The binder covered a surface of the target where β-strands carrying isoleucine, methionine and proline side chains were bordered by loops and helices rich in charged, polar and aromatic residues. The target was a pyridoxamine 5'-phosphate oxidase N-terminal domain-containing protein from Mucispirillum, and the binder was a 92-residue miniprotein. All structures and effects on binding reported here were computed, and none was measured.

Target sequence: MINKEIKKFIEHNSILMLANIGLDGLPKIRPMITLGFFRETLWFAVTESKLVYQELQKDNNLELCSVILGRWIRIKGKAVFEYDKSIITHVLEHSDITDKFYKNKNETEENVKVFYIEIENGVLSDLERDLKIKF

Starting binder sequence: MNENEIYLGELIVSIENYLFVADQFYNEKEEIIRILIGYLDLKKKKFKGPKGAIFEFTINVADTDFNEEMKKEVGRQFSLGFISFILADLRK

Modelled complex:
């Protein structure tokens, strides 16, 4: 059960930097917009033409980071791609972010791959409230 | 704004005694979001504007699926993040 402080942070800060292992074995990083929480973890979408898709298919280790206004989160885990069309449709259609960003590009959704994070560990820190939540 | 940039938007935020202004641009050639941040110190009535280049930040978005609306949201959220770093420095 993911702590509600973590869910609240992500609801207000849906863009995270995603770091992964490149095809050349070197670190790669870019921002990603999470589709939000479903089944107690974070979900993401990526088109199959993007390099990060190929990279995560080869080595699914990743780390997420987001920093805003004295708060930050780090999440270490593995990408797990979802192939069940009904689950993919559910995640894409019921995400508030998806309604704003992806549904206005419905034809793009046909090439979209969806993955969730198998979370290994993480930390949410808030220096102003002296709060630190490990998970 | 540079000649080959698309204006994404502006964020104006009042925090403590500061009024921050962050202008966000997309450079299509370099595939970066460029953010220029200035602020007004309300106690000293002193302004450091974006064109004065107080702070400039860039975000590489080349390996992303971002459309125009997503780039605007990235610019907004990262502007808030960069403002937090500037504010921490101002508190010294």
């Amino acid at each position: 059960m993911i702590n509600k402080e973590i869910k609240k942070f992500i609801e207000h800060n849906s863009i995270l930097m995603l770091a992964n292992i490149g095809l050349d074995g070197l670190p790669k990083i870019r921002p990603m917009i999470t589709l939000g929480f479903f089944r107690e973890t974070l979900w993401f979408a990526v088109t199959e033409s993007k390099l990060v898709y190929q990279e995560l298919q080869k080595d699914n280790n990743l780390e997420l980071c987001s920093v805003i206004l004295g708060r930050w989160i780090r999440i270490k885990g593995k990408a797990v791609f979802e192939y069940d069309k009904s689950i993919i449709t559910h995640v894409l259609e019921h995400s508030d972010i998806t309604d704003k960003f992806y549904k206005n590009k419905n034809e793009t959704e046909e090439n979209v791959k969806v993955f969730y994070i198998e979370i290994e560990n993480g930390v949410l820190s808030d220096l102003e409230r002296d709060l630190k939540i490990k998970f | 704004m540079n000649e080959n940039e698309i204006y994404l938007g502006e964020l104006i935020v009042s925090i403590e005694n500061y009024l921050f202004v962050a202008d966000q641009f997309y450079n299509e050639k370099e595939e970066i979001i460029r953010i220029l941040i200035g602020y007004l110190d309300l106690k000293k009535k002193k302004f450091k504007g974006p064109k004065g280049a107080i702070f400039e930040f860039t975000i590489n978005v080349a390996d992303t699926d971002f459309n125009e609306e997503m780039k605007k949201e990235v610019g907004r959220q990262f502007s808030l993040g960069f403002i937090s770093f500037i504010l921490a420095d101002l508190r010294k």

The binder met this surface mainly through a strand ending near its residue I59, the following loop and a long C-terminal helix. Each step was made on the current lead, the best design up to that point, and compared with it. Substitutions always refer to the binder.

## Step 1: F66I/S84Y

F66I/S84Y was predicted to destabilize the complex. In the starting design, loop residue F66 lay against target P31 and I33, while S84 in the helix touched target L69 and hydrogen-bonded to its backbone. The variant could not be placed reliably, so its contacts were unknown. A tyrosine may be too large for a site where serine reaches the target backbone, but the two substitutions could not be separated. Neither was kept.

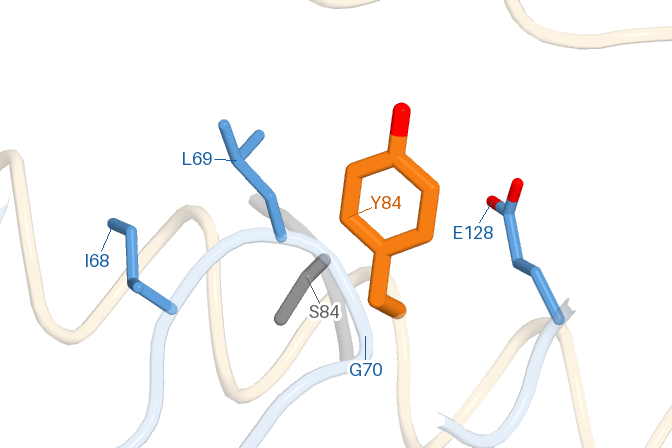
S84Y with target I68, L69, G70 and E128; in the close-ups the old side chain is gray, the new one orange and the target's residues blue. The close-ups each come from a single predicted structure, whose polar contacts are dashed; the description keeps to bonds found in a majority of the models.

## Step 2: D63E/E69R

The complex was predicted to be less stable with D63E/E69R, and the pair was discarded. Loop residue D63 had formed a salt bridge with target R30 and hydrogen-bonded to the backbone of target L51 and V52, while the binder's helical E69 rested against target F101. No dependable binding mode emerged for the variant. Glutamate keeps the charge but adds a methylene, which may have put the carboxylate out of register, although the charge reversal at position 69 could also have contributed.

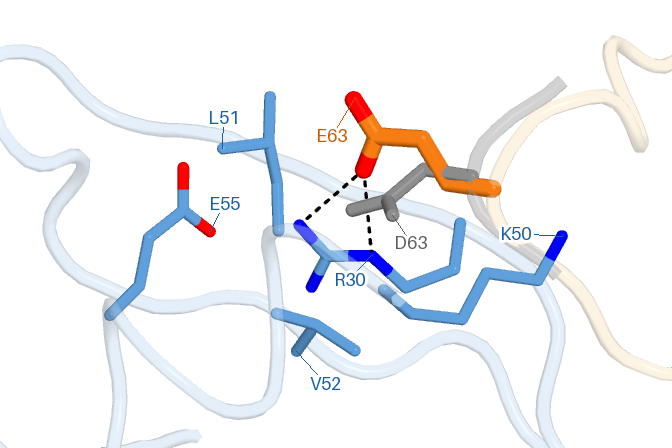
D63E with target R30, K50, L51, V52 and E55.

## Step 3: D63I

D63I alone was predicted to destabilize the complex strongly and was rejected. The variant's position on the target was uncertain, but isoleucine can neither pair with target R30 nor accept hydrogen bonds from the backbone at target L51 and V52. These polar interactions apparently outweighed any repulsion between the aspartate and nearby target E55.

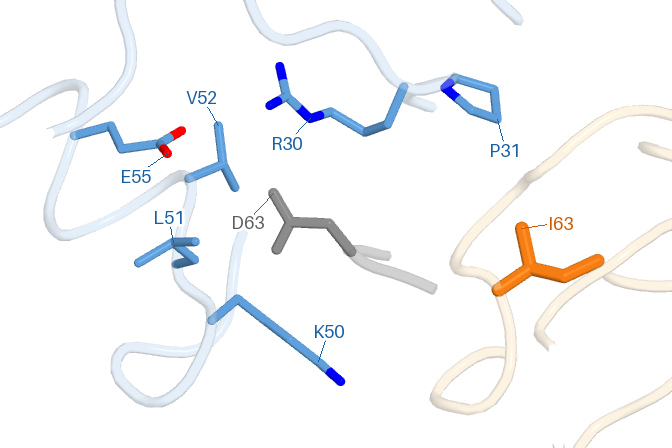
D63I, laid onto the earlier design's pose, with target R30, P31, K50, L51, V52 and E55.

## Step 4: Q77D/F85Y

Q77D/F85Y left predicted stability about the same and was not adopted. In the helix, D77 still touched target I15 but lost the glutamine's hydrogen bond to that residue's backbone, and Y85 gave up the contact F85 had made with target V67. Elsewhere, binder D63 gained contact with target K50, and binder N67 bonded to the backbone of target K100. These gains may have offset the losses, or the lost contacts may have mattered little.

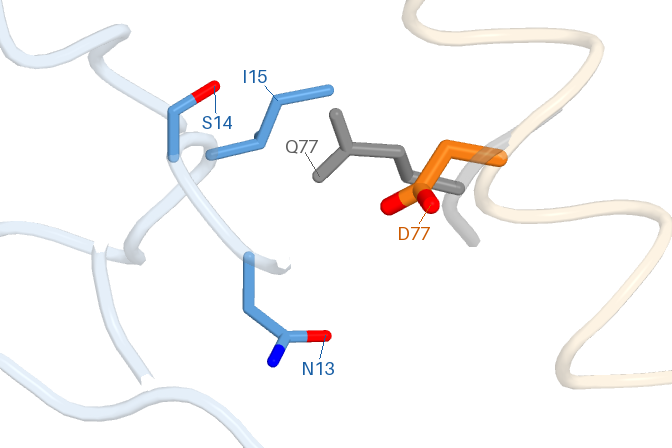
Q77D with target N13, S14 and I15.

## Step 5: E68L

E68L had no appreciable predicted effect on the complex. Neither glutamate nor leucine at this position near the start of the helix made lasting contact with the target, so the added hydrophobic surface had no partner. The starting design remained the current lead.

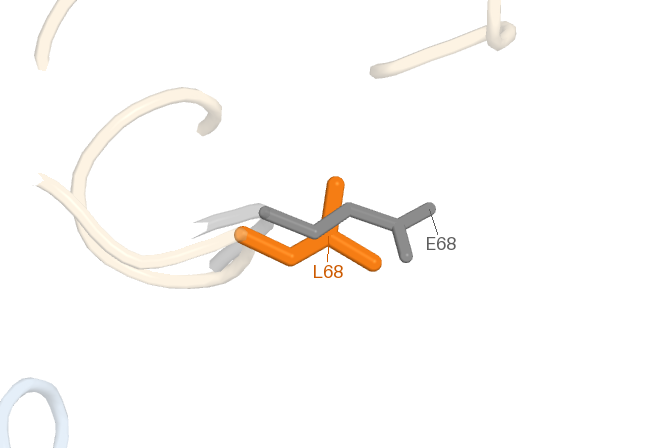
E68L, with no target residue close enough to be drawn.

## Step 6: M70Q/F85I

Predicted stability fell with M70Q/F85I, which was set aside. Helix residue M70 had nestled among target I33, F101 and Y102, and F85 had touched target V67. The variant yielded no trustworthy pose. Because the V67 contact had been lost at no net cost in step 4, the polar amide introduced into a hydrophobic site at position 70 was the likelier cause, though it was not tested alone.

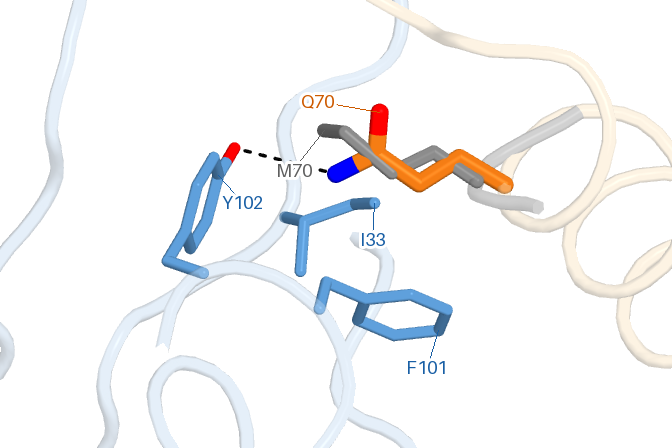
M70Q with target I33, F101 and Y102.

## Step 7: F78M

F78M was predicted to stabilize the complex and became the current lead. The phenylalanine, in the middle of the helix, had contacted target I15, M17 and P31, whereas methionine retained only M17. Binder N67 also came to lie against target F101. The reduced contact at position 78 did not itself explain the gain. A flexible side chain may have let the helix settle against the target strands more comfortably than a rigid ring did.

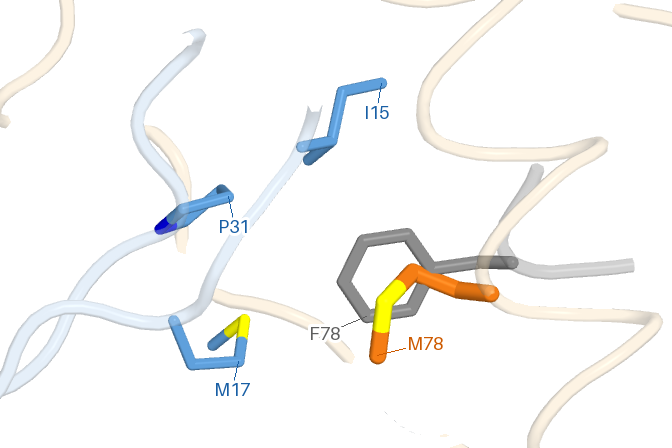
F78M with target I15, M17 and P31.

## Step 8: D63Y/M78Y

A large predicted destabilization followed D63Y/M78Y, and the current lead was retained. The variant had no well-defined placement. It lacked the carboxylate that engaged target R30, L51 and V52, and it put an aromatic ring back at the position facing target M17. Given step 3, losing D63 could have accounted for the result, leaving the effect of Y78 unresolved.

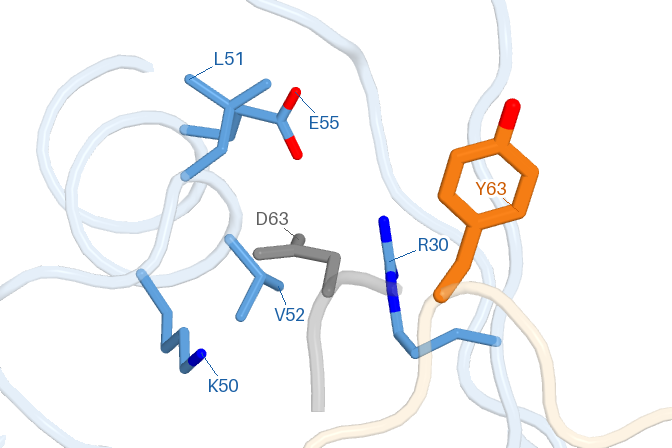
D63Y with target R30, K50, L51, V52 and E55.

## Step 9: V61K/F85L

V61K/F85L was predicted to destabilize the complex and was dropped. Loop residue V61 had rested on target P31, and leucine replaced the helical F85 that originally faced target V67. The new contacts could not be established. A lysine at position 61 would exchange a compact hydrophobic group for a positive charge in the vicinity of target K50, a plausible penalty, but F85L may have shared responsibility.

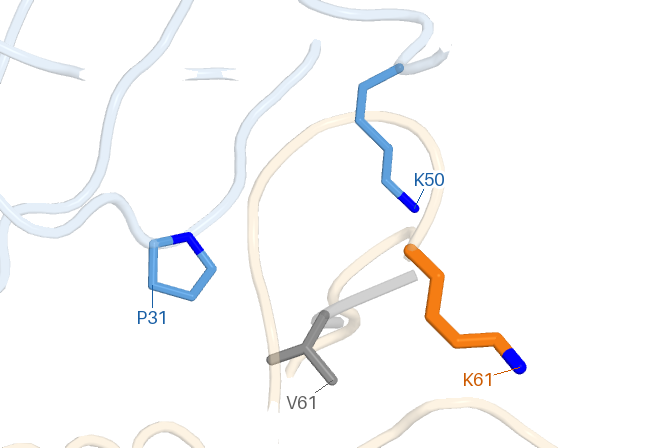
V61K, laid onto the earlier design's pose, with target P31 and K50.

## Step 10: F66V/V74I

With F66V/V74I the complex was predicted to be more stable, and both substitutions were carried forward. Loop residue F66 had contacted target P31, M32 and I33, whereas V66 made no persistent contact. In the helix, I74 kept the valine's partners, target I15 and P31, with a slightly larger side chain. Binder T64 shifted as well, gaining a hydrogen bond to the backbone of target P31 while losing its interactions with target R30 and K50.

Removing the ring may have let the loop reseat while isoleucine filled the hydrophobic patch more fully, but neither substitution could be credited alone. The result also suggested that an aromatic residue at position 66 was dispensable, pointing toward S84Y as the problem in step 1.

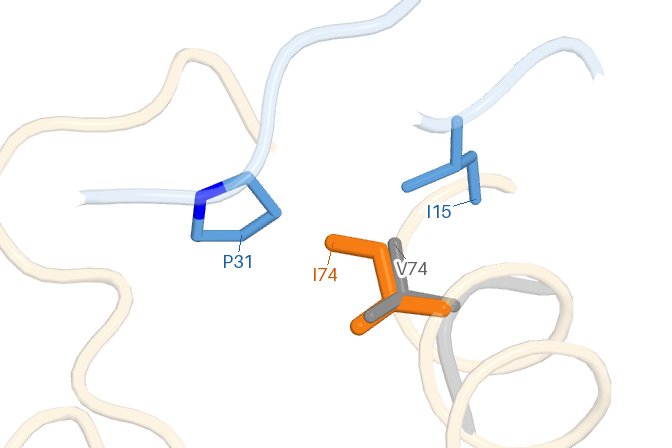
V74I with target I15 and P31.

## Step 11: D65W/Q77N

D65W/Q77N sharply lowered the predicted stability of the complex and was not kept. Loop residue D65 had hydrogen-bonded to both the side chain and backbone of target T47 and lay against target K50 and Y102. Tryptophan touched target T47, Y102 and V112 but lost those hydrogen bonds and the K50 contact. N77 bonded to target N13 in place of the I15 backbone, and binder L80 lost contact with target L69.

Because shortening residue 77 had been tolerated in step 4, the loss of D65 was the more probable cause. Nonpolar contact seemed a poor replacement for a well-placed carboxylate.

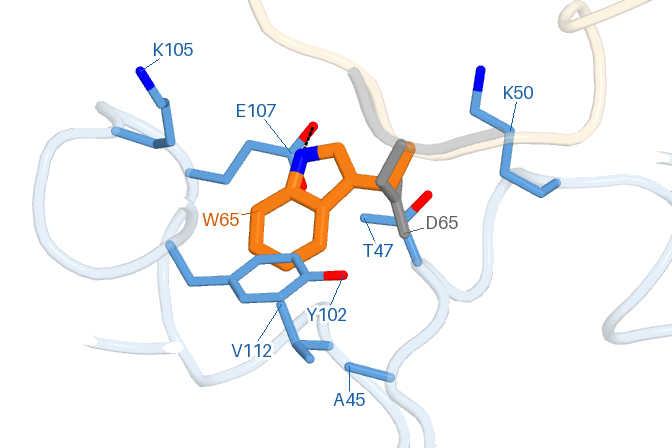
D65W with target A45, T47, K50, Y102, K105, E107 and V112.

## Step 12: N67D/E73A

N67D/E73A was predicted to stabilize the complex substantially and became the current lead. At the end of the loop, D67 stayed against target F101 but lost the asparagine's hydrogen bond to the backbone of target K100. Helix residue E73, which in the preceding lead lay against target I15, gave way to an alanine that only grazed target I15 and I97. Neighbouring binder residues gained contacts: D65 with target F101, M70 with target T98 and I74 with target I33.

Removing a charged side chain from a hydrophobic surface may have allowed a closer fit, and aspartate is well suited to capping the start of a helix. Their separate contributions were unknown.

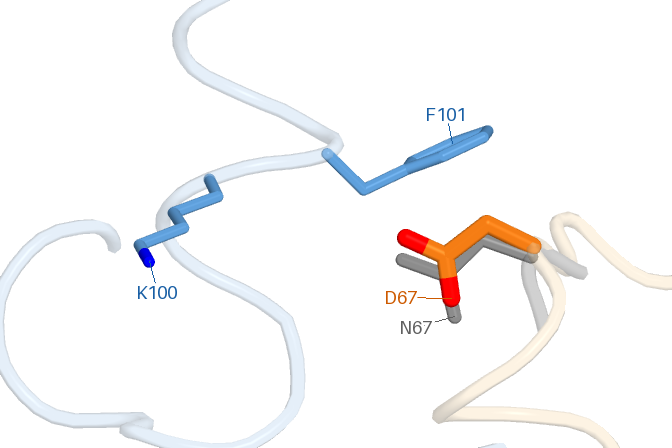
N67D with target K100 and F101.

## Step 13: I59V

Predicted stability was essentially unchanged by I59V, so the current lead stood. Valine preserved this strand position's contact with target P31, while binder D65 and Q77 picked up contacts with target V46 and I68, respectively. Either branched hydrophobic residue appeared sufficient here.

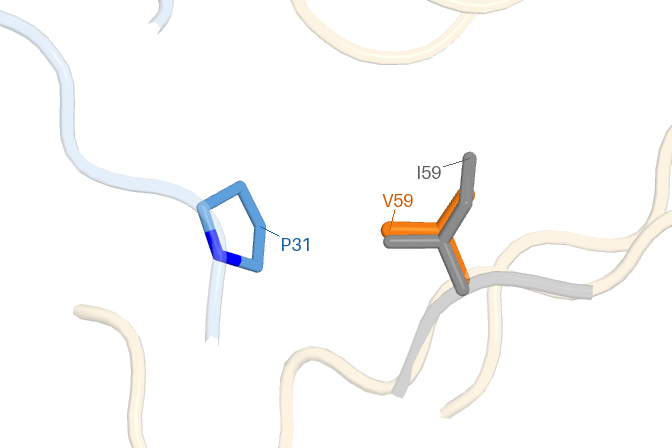
I59V with target P31.

## Step 14: I15V/E68L

I15V/E68L was predicted to destabilize the complex markedly and was rejected. Binder residue 15, in the first strand, only brushed target L69 before and after, and residue 68 remained out of contact. The loop nevertheless lost hydrogen bonds from binder A62 to target K50, T64 to target P31, and D65 to target Y102. T64 reverted to its earlier interactions with target R30 and K50, and binder S84 gained a bond to the backbone of target G70.

E68L had been neutral in the starting design, so I15V may have disturbed the binder's internal packing. Direct contacts at the substituted positions did not explain the loss.

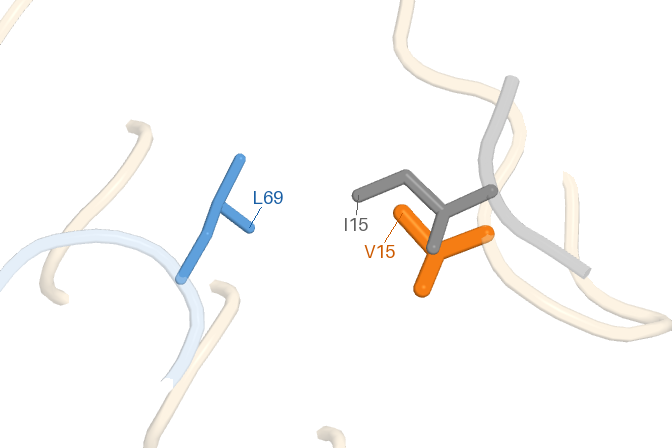
Binder I15V with target L69.

## Step 15: V13Q

V13Q caused a large drop in predicted stability and was discarded. This valine in the binder's first strand had no steady contact with the target, yet the variant could not be positioned with confidence. The effect was presumably indirect, perhaps because glutamine disrupted the fold supporting the binding surface.

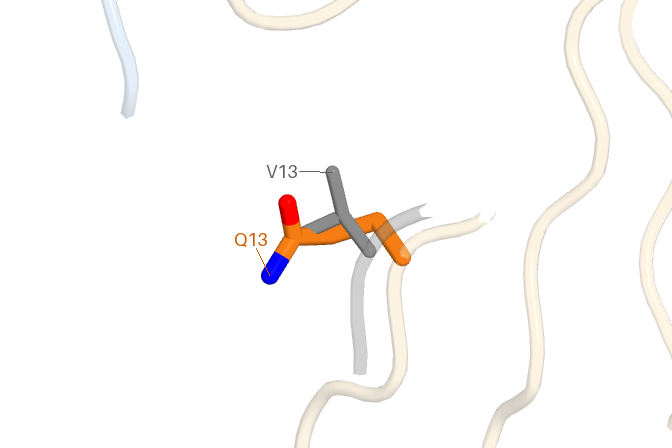
V13Q, with no target residue close enough to be drawn.

## Step 16: S14K/M70E

The complex was predicted to be far less stable with S14K/M70E, and neither substitution was kept. Binder strand residue 14 stayed clear of the target in both forms. M70 had contacted target I33, T98 and F101, but glutamate retained only I33. Binder D65 and D67 also lost contact with target F101, and D65 lost its bond to target Y102. Together with step 6, this suggested that the site disfavored polar side chains, although an indirect effect of S14K was not excluded.

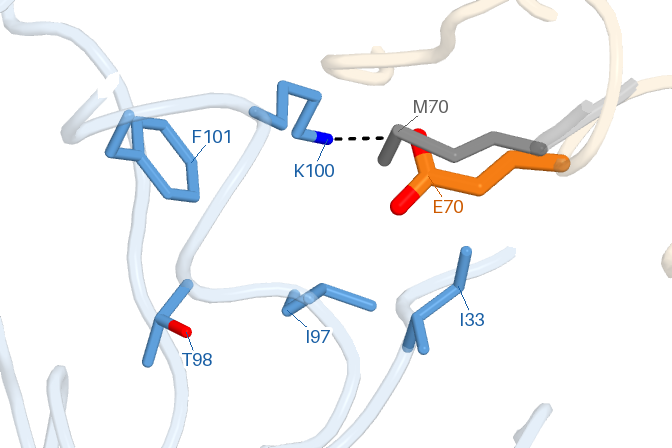
M70E with target I33, I97, T98, K100 and F101.

## Step 17: I86V

I86V was predicted to be about neutral for the complex and was not adopted. Neither side chain at this helix position engaged the target consistently, and the binder appeared to tolerate the loss of a methyl group.

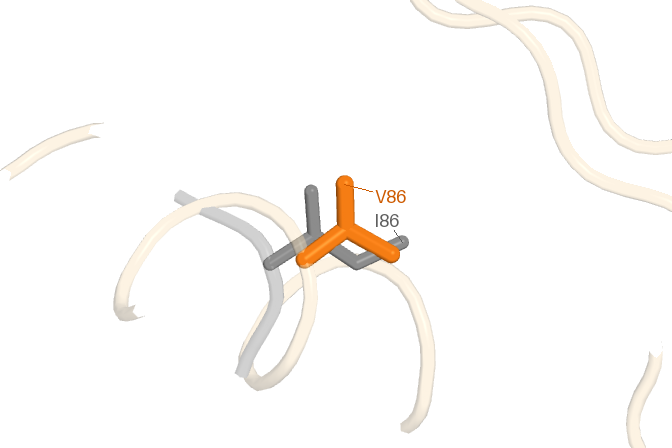
I86V, with no target residue close enough to be drawn.

## Final design

The best design was the lead from step 12, carrying F66V/N67D/E73A/V74I/F78M. It was predicted to form a far more stable complex than the starting design, with a confidently modelled interface.

Final binder sequence: MNENEIYLGELIVSIENYLFVADQFYNEKEEIIRILIGYLDLKKKKFKGPKGAIFEFTINVADTDVDEEMKKAIGRQMSLGFISFILADLRK

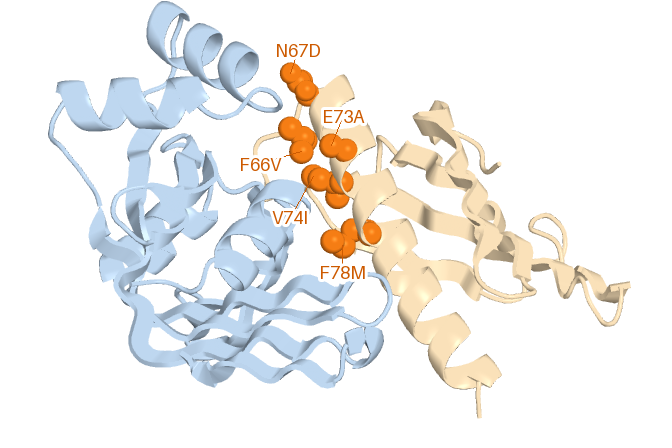
The whole final complex, with the target in pale blue, the binder in pale orange and the side chains that differ from the start as orange spheres.

## What the target wants from a binder

The predictions favored a loop anchored by short acidic side chains. Binder D63, paired with target R30 and the backbone of L51 and V52, had the clearest support. Binder D65, hydrogen-bonded to target T47 and Y102, also appeared important, and A62 and T64 added bonds to target K50 and P31.

Beside this loop, the predictions favored aliphatic side chains: isoleucine or valine at binder position 59 and valine at 61 against target P31, methionine at 70 against target I33, T98 and F101, and isoleucine at 74 against target I15, P31 and I33. Methionine was preferred to phenylalanine at 78, while V66 with I74, and D67 with A73, were favored as pairs. Further along the helix, binder Q77 bonded to target S14, I15 and S66, L80 and S84 met target L69, and R91 formed a salt bridge with target E128, though none of these was tested alone.

The predictions argued against replacing D63 and, less directly, against bulky aromatics at binder positions 65 and 84, lysine at 61 and polar residues at 70. They also favored leaving binder V13 and probably I15 intact, even though these residues made little or no contact with the target.